# Side-chain swaps in a minibinder against an asterid DUF4219 protein

## The starting complex

The target is a DUF4219 domain-containing protein from asterids, possibly a single domain of it.

Target sequence: MFSKEDYDDWKICMQAHLAALDDEMWVVITEGPLKIMKSNQAFAISNGEPQFLEKSRHEYTSEDKKKANLDNVARDILYKTLDKDKNMFSKIKTCATAKDIWEKLTQICEGSDETKECWGSGSARRRGSGRT

The starting design is an 89-residue minibinder with three helices.

Starting sequence: SKEERKKMLQEMIDFEKYLFKLLEESYKKYGIELDDSFKVKAVKREKQAADGIQKLIDSGKYSEKTRRMLEIYKEVFLEGAKIIERSLQ

Predicted structure:
């Protein structure tokens, strides 16, 4: 079981590993899947038009395809590094995004008896705090 | 202890290689081949990771145990950069 200091070390090191793998790996893990955007040609012509629109798949460049799959890639990596611990893997295999996996891993790594006591006051509500 | 540090460093270098292999395999699963342009960027990211770790070391914020691990990770990323660079030559 990790001490608080060992857990902090693990987070720092794992973040560095994941960020080195791909340009936006850490963004996907912290903020969720990326949307693939293009400039809206109507923005300069029409009031109220958004500056950016979501691309259609037929418009994807090779780089866009990589970005569109980055969440899937992050999930694959996290699963592969954890698949030998069947108990851990069963807890994360239902997660829909790499962000969800990372949050669950953080919870489980802190989820020893000590962390359960710290966790008891609805910290998930703070994630949804007052934004749209 | 010097032998233990060297063994740990090599194991962590091997883990970094494994992660990059997993990245390549996962992208290929989705029909994407990682090219030399990606590898050049990966070299830059490995070096940037090492620089970021050096900044953490220089902050003085962490225990001696943590600082030693950070120094090992810095070497891991620098070695990872060299390995990828050699594959481009």
């Amino acid at each position: 079981m990790f001490s608080k200091e060992d857990y902090d070390d693990w987070k720092i090191c794992m973040q560095a590993h994941l960020a080195a793998l791909d340009d936006e790996m850490w963004v996907v893990i912290t903020e969720g899947p990326l949307k693939i955007m293009k400039s809206n040609q109507a923005f300069a012509i029409s009031n109220g038009e958004p500056q950016f629109l979501e691309k259609s798949r037929h418009e994807y460049t090779s780089e866009d395809k990589k970005k569109a799959n980055l969440d899937n890639v992050a999930r694959d990596i996290l699963y592969k590094t954890l698949d030998k611990d069947k108990n851990m893997f069963s807890k994360i295999k239902t997660c829909a995004t790499a962000k969800d996996i990372w949050e669950k891993l953080t919870q489980i790594c802190e989820g020893s008896d000590e962390t359960k006591e710290c966790w008891g006051s609805g910290s998930a509500r703070r994630r949804g705090s007052g934004r749209t | 202890s010097k032998e233990e540090r060297k063994k740990m460093l090599q194991e962590m270098i091997d883990f970094e290689k494994y992660l990059f292999k997993l990245l390549e395999e996962s992208y290929k699963k989705y029909g994407i081949e990682l090219d030399d342009s990606f590898k050049v960027k990966a070299v830059k990211r490995e070096k940037q990771a090492a620089d970021g770790i050096q900044k953490l070391i220089d902050s003085g914020k962490y225990s001696e145990k943590t600082r030693r691990m950070l120094e090992i990770y810095k070497e891991v990323f620098l070695e990872g950069a060299k390995i990828i660079e050699r594959s481009l030559q």

Binder helix 1 lies across two mostly helical stretches of the target, one bearing H17 and L21 and the other running from K65 to T81. Helix 2 meets target A20 through D23, and helix 3 touches target C13, A16 and A20. All structures and binding changes described here are computed, not measured. Each round makes one swap in the baseline, the best design so far, and is judged against it.

## Helix 1

Round 1 tests Y30R, late in binder helix 1, where the tyrosine rests against target N69, N72 and D76 and hydrogen-bonds to D76. Introduced into the baseline, the swap produces no net change in predicted binding and is not kept. Arginine retains both asparagine contacts and forms a salt bridge with D76. Trading one polar link to this aspartate for another may simply come out even.

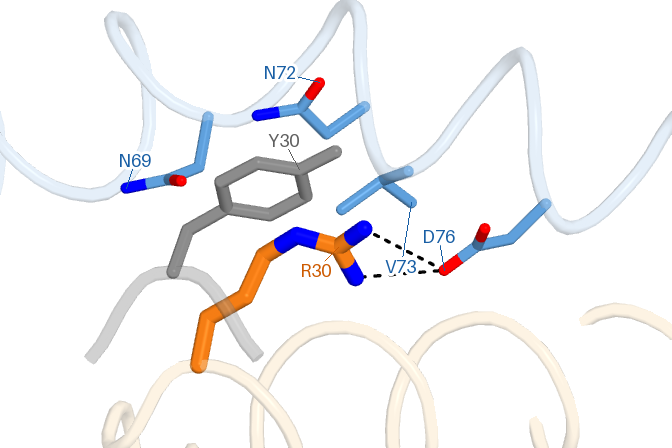
Y30R beside target N69, N72, V73 and D76, with the old side chain in gray, the new one in orange and target residues in blue. Throughout, dashed lines are the polar contacts of just the one model drawn; some don't hold up in repeat predictions, and the text doesn't count them.

Round 2 tests F15E, replacing a helix 1 ring that lies on target H17 and T81. The swap is predicted to weaken binding greatly. Glutamate holds no steady target contact, and binder Y30 loses its hydrogen bond to target D76. A carboxylate, which is costly to take out of water, is probably a poor substitute for a broad nonpolar surface.

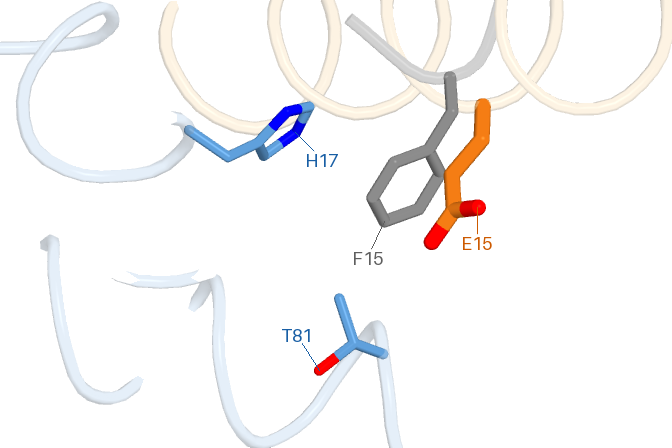
F15E with target H17 and T81.

Round 3 moves one helical turn along to L19D, where the leucine contacts target H17 and L21. This swap in the binder is expected to lower affinity sharply. No reliable pose emerges, so new contacts cannot be assigned. Aspartate likely removes hydrophobic packing while placing a charge in the middle of the interface.

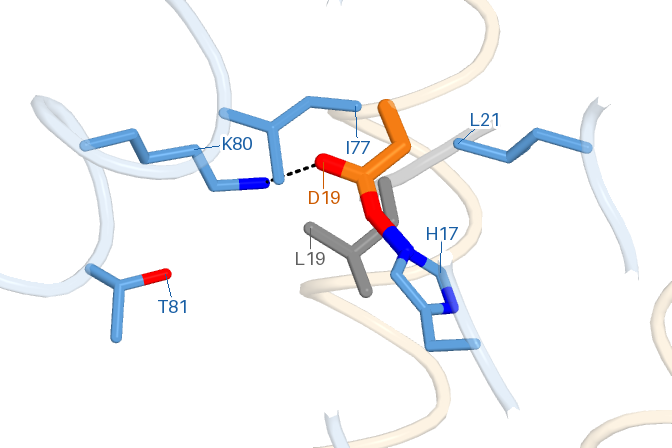
L19D among target H17, L21, I77, K80 and T81.

Round 4 tests Y18E, at a helix 1 tyrosine that only grazes target K80. The variant's predicted affinity is maintained, and the baseline stands. Glutamate finds no lasting partner and the pose shifts: binder M12 and F15 gain contacts around target D9 to C13, while binder L19, S26 and Y27 each lose one. The tyrosine apparently contributes little.

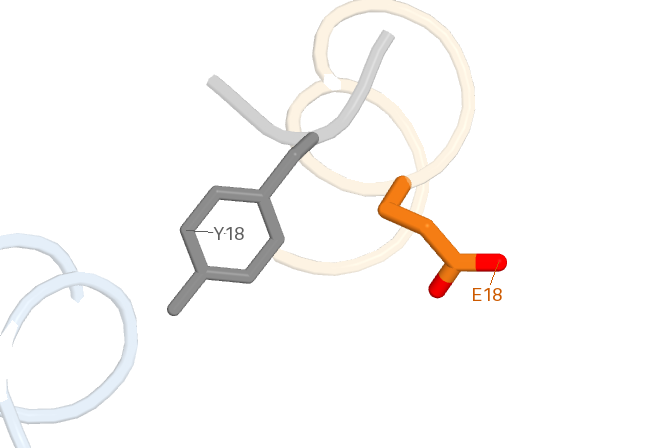
Y18E, with the old binder laid onto the new pose and no target residue near enough to draw.

## Helix 2 and the loop that follows it

Round 5 tests Y62R, in the loop before binder helix 3, where the tyrosine has no steady target contact. The predicted effect on binding is a wash, and the swap is set aside. Arginine also fails to engage the target, which probably explains why the added charge matters so little.

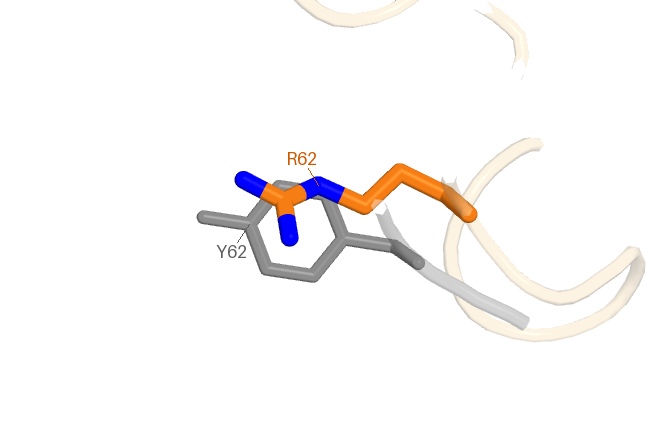
Y62R, with the old binder superposed on the new pose and no target residue close enough to show.

Round 6 tests R45N in helix 2. The arginine hydrogen-bonds to the backbone of target A20 and L21, lies against D22 and D23, and forms a salt bridge with D23. Introduced into the baseline, R45N produces a gain in predicted binding and is carried forward. Asparagine keeps only the A20 backbone bond and packs against that alanine. The contacts alone do not explain the gain, though a shorter side chain may let the helix sit more comfortably.

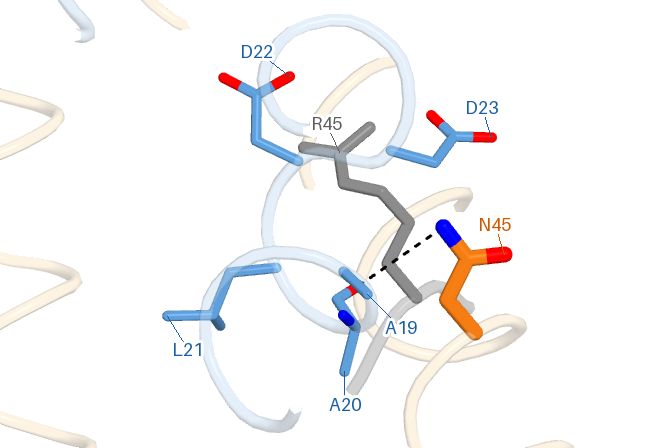
R45N beside target A19, A20, L21, D22 and D23.

## Helix 1 and the loop that follows it

Round 7 tests L19Q in the R45N baseline, where the leucine touches target M14 and H17. The swap is predicted to weaken binding severely. As with aspartate, no trustworthy pose is found. Because a neutral amide also fares badly, the likely problem is the loss of hydrophobic character, not charge alone.

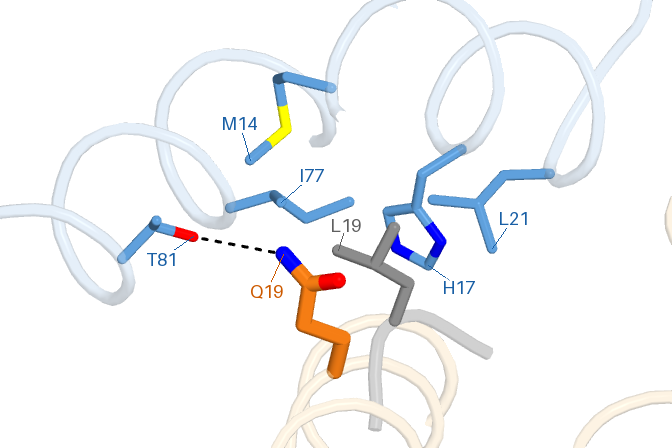
L19Q among target M14, H17, L21, I77 and T81.

Round 8 revisits Y30R. In this baseline the tyrosine contacts target N69, N72 and V73, with no hydrogen bond to D76. The swap is expected to raise affinity, and the baseline becomes R45N+Y30R. Arginine again keeps the asparagine contacts and pairs with D76, while binder Y73 gains a hydrogen bond to target H17. The salt bridge now adds a polar link where in round 1 it replaced one, which may explain why the same swap fares differently.

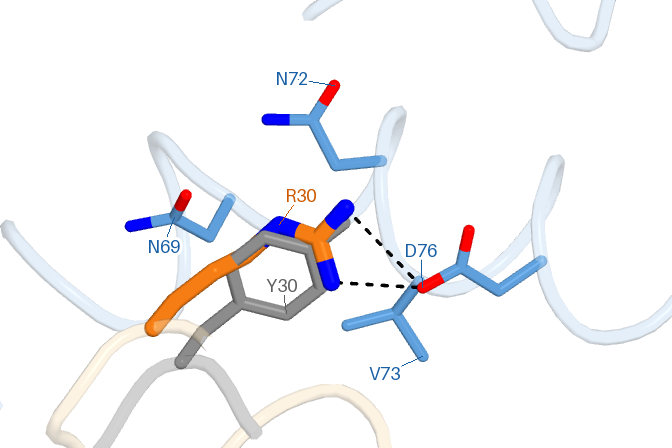
Y30R with target N69, N72, V73 and D76.

Round 9 tests L23F, at a helix 1 leucine set against target L21 and V73. Predicted affinity holds steady, so leucine stays. Phenylalanine keeps both contacts and also reaches target D22, M25 and I77, while binder K41 switches its salt bridge from target D23 to E63. This largely nonpolar patch seems to have room for a ring without rewarding the extra surface.

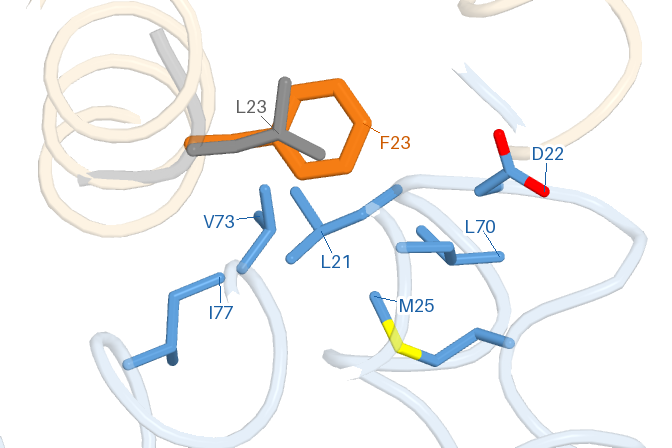
L23F among target L21, D22, M25, L70, V73 and I77.

Round 10 tests I32H, in the loop after helix 1, where isoleucine leans on target K65, K66 and N69. The modelled result is a large impairment of binding. Histidine still touches both lysines and hydrogen-bonds to N69, but binder K41 loses target D23, and binder Y73 loses target C13 and H17. Lysine stems are nonpolar and may suit a branched hydrocarbon better than a polar ring, and the distant losses suggest that the binder's seating is disturbed.

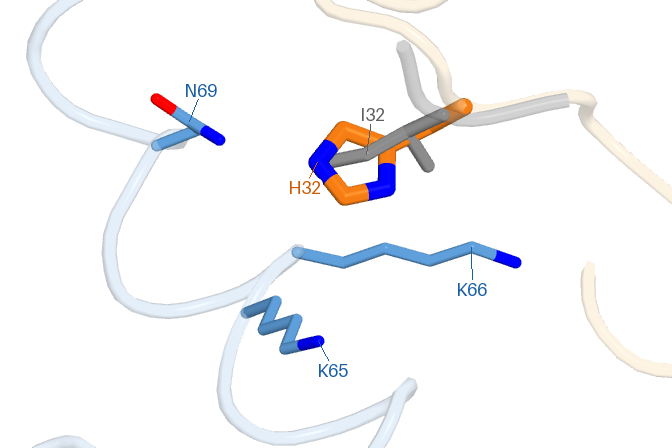
I32H against target K65, K66 and N69.

Round 11 tests F15Q, with the phenylalanine now covering target M14, H17 and T81. Introduced into the baseline, the swap produces a loss in predicted binding. Glutamine merely brushes H17. The penalty is milder than that of glutamate on the earlier baseline, consistent with both swaps forfeiting the ring's packing and the charge costing more.

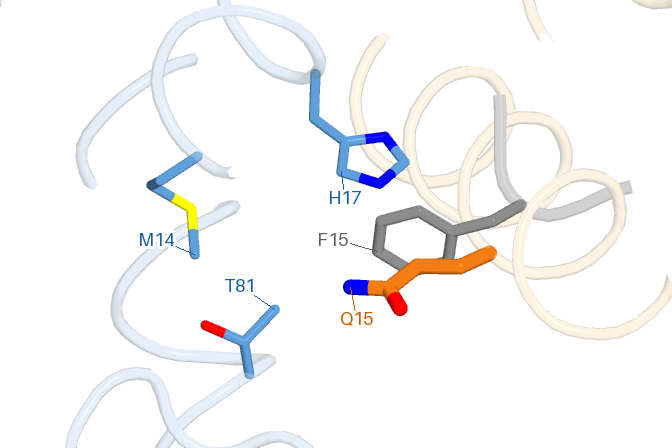
F15Q with target M14, H17 and T81.

Round 12 tests Y27K in helix 1. The tyrosine packs against target K66 and V73 and hydrogen-bonds to the K66 backbone. The swap is predicted to weaken binding substantially. Lysine makes only glancing contact with target D22 and V73, and binder F15, L23 and R30 each lose a contact, though L23 picks up target I77. A flexible, charged chain probably cannot match a rigid ring that both fills space and positions a hydroxyl.

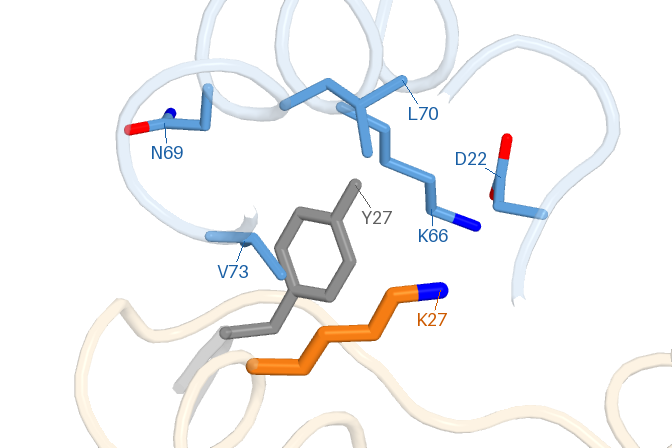
Y27K among target D22, K66, N69, L70 and V73.

Round 13 tests R30H, replacing the arginine that touches target N69 and N72 and pairs with D76. This swap is expected to lower affinity and is not kept. Histidine preserves the asparagine contacts but not the salt bridge. Being shorter and mostly uncharged, it supports the inference that the link to D76 is what makes arginine useful here.

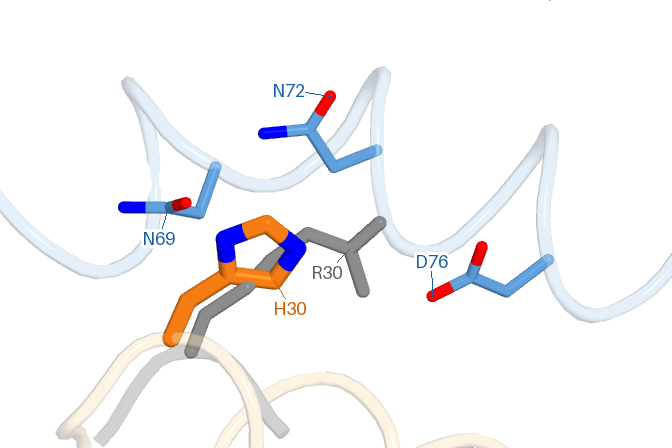
R30H beside target N69, N72 and D76.

## Helix 3 and the flanking positions

Round 14 tests Y73Q in binder helix 3, where the tyrosine contacts target C13 and H17 and hydrogen-bonds to H17. Predicted affinity increases, making R45N+Y30R+Y73Q the baseline. Glutamine preserves all these interactions. Binder T66 gains a hydrogen bond to target E5, binder M69 reaches target D9, and binder K41 moves from target D23 to E63. The slimmer side chain may let helix 3 settle closer, although the M69 and K41 changes also appear in round 9 without benefit.

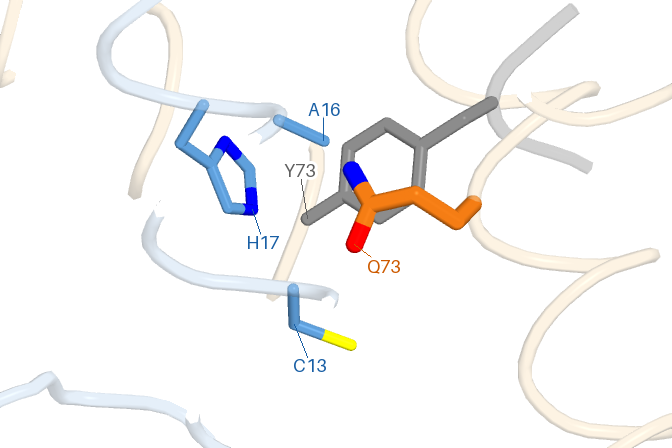
Y73Q with target C13, A16 and H17.

Round 15 tests S63K, in the loop leading into helix 3, where the serine hydrogen-bonds to target E5. The predicted effect on binding is negligible, and serine stays. Lysine makes no stable contact despite its complementary charge, and binder T66 also loses its bond to E5. These peripheral hydrogen bonds appear dispensable, perhaps because water readily replaces them.

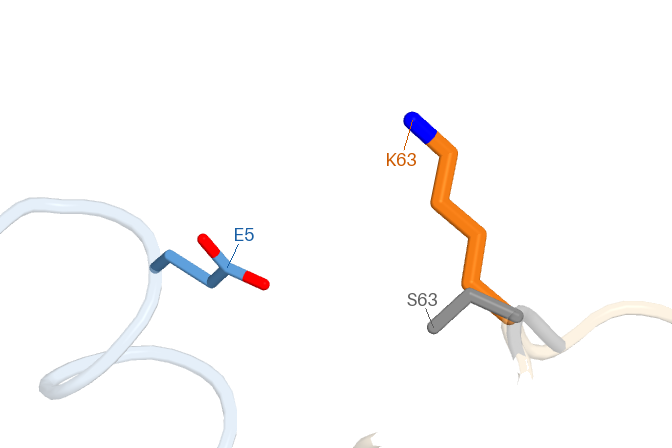
S63K near target E5.

Round 16 tests Y18K, at the helix 1 tyrosine that skims target K80. Introduced into the baseline, it produces no net change in predicted binding and is passed over. Lysine touches K80 just as lightly. Having tolerated either charge, the position probably lies mostly outside the interface.

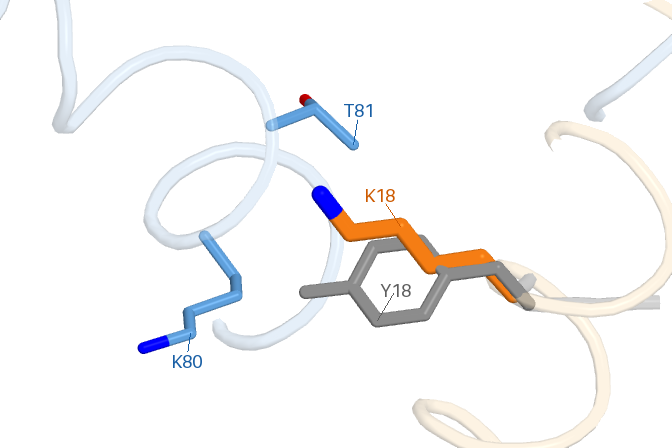
Y18K near target K80 and T81.

Round 17 tests K65H in binder helix 3, where the lysine forms salt bridges with target D6 and D9. The swap leaves modelled binding essentially unchanged, so the baseline holds. Histidine gives up both bridges but rests against target E5 and hydrogen-bonds to D9. Either these contacts compensate, or the bridges at this edge are worth little.

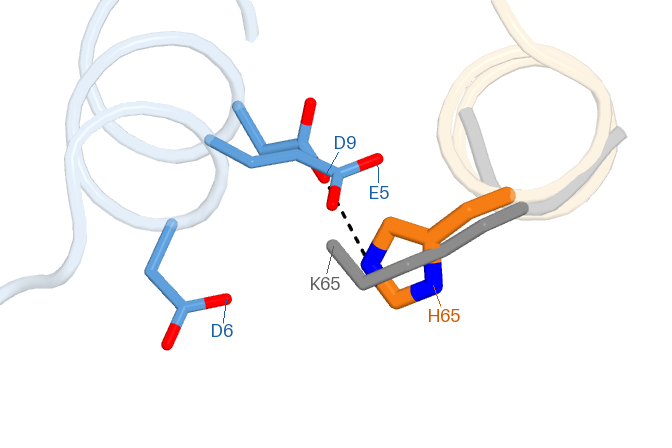
Binder K65H facing target E5, D6 and D9.

Round 18 tests Y18Q, again replacing the tyrosine that lightly touches target K80. It is expected to leave affinity intact and is not adopted. Glutamine has no persistent target contact, and binder L22 loses target I77 at no evident cost. Acidic, basic and neutral replacements thus all point to a minor role for this side chain.

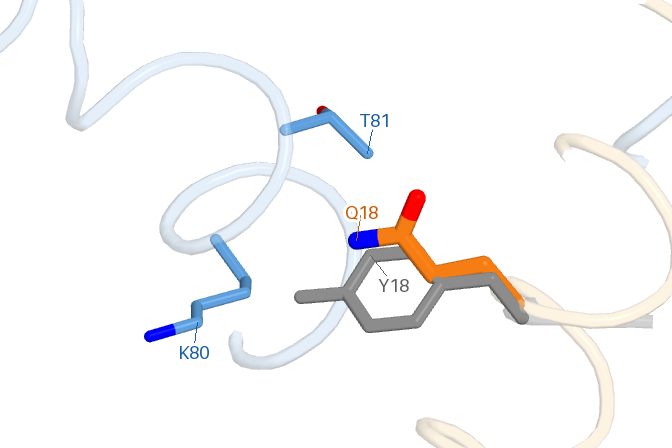
Y18Q near target K80 and T81.

Round 19 tests S26Y in helix 1, where the serine sits against target V73 and D76 and hydrogen-bonds to D76. Predicted affinity falls steeply. Tyrosine touches target N72, V73 and D76 but loses the hydrogen bond. Binder R30 gains a bond to target N69 yet leaves N72, binder K29 loses its bridge to D76, and binder Y27 loses its bond to the target K66 backbone. The ring is probably too bulky for this close approach and displaces its neighbors.

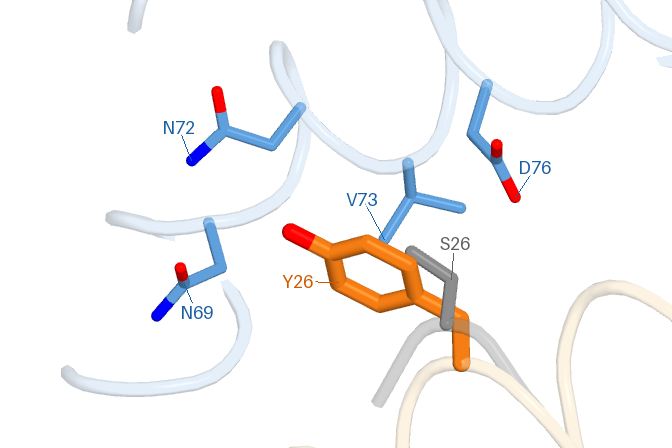
S26Y among target N69, N72, V73 and D76.

## The resulting design and the target's preferences

The best design is Y30R+R45N+Y73Q. It has a confidently modelled interface and is predicted to bind far better than the starting design.

Final sequence: SKEERKKMLQEMIDFEKYLFKLLEESYKKRGIELDDSFKVKAVKNEKQAADGIQKLIDSGKYSEKTRRMLEIQKEVFLEGAKIIERSLQ

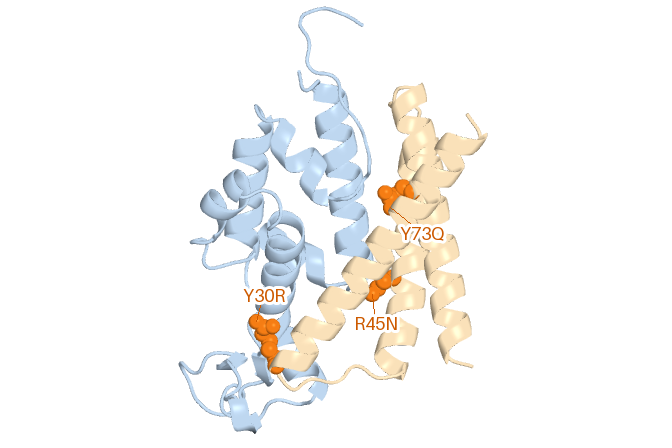
The final complex, with the target in pale blue, the binder in pale orange and side chains that differ from the start as orange spheres.

The predictions favor an interface carried by binder helix 1. Binder F15 and L19 need hydrophobic side chains over target M14, H17, L21 and T81, and position 23 accepts leucine or phenylalanine against target L21 and V73. Tyrosine is preferred at binder 27 and isoleucine at 32, both against target K66. Target D76 is best met by a small hydrogen-bonding residue at binder 26 and, once N45 is present, an arginine at 30.

On the other helices, the predictions favor compact amides: asparagine at binder 45 beside target A20, and glutamine at 73 beside target C13 and H17. Binder positions 18, 62, 63 and 65 tolerate the swaps tried but gain nothing from them. The changes to avoid are polar or charged residues at binder 15 and 19, bulk at 26, lysine at 27, and histidine at 30 or 32. Throughout, the fit of a side chain appears to matter more than how many target residues it touches.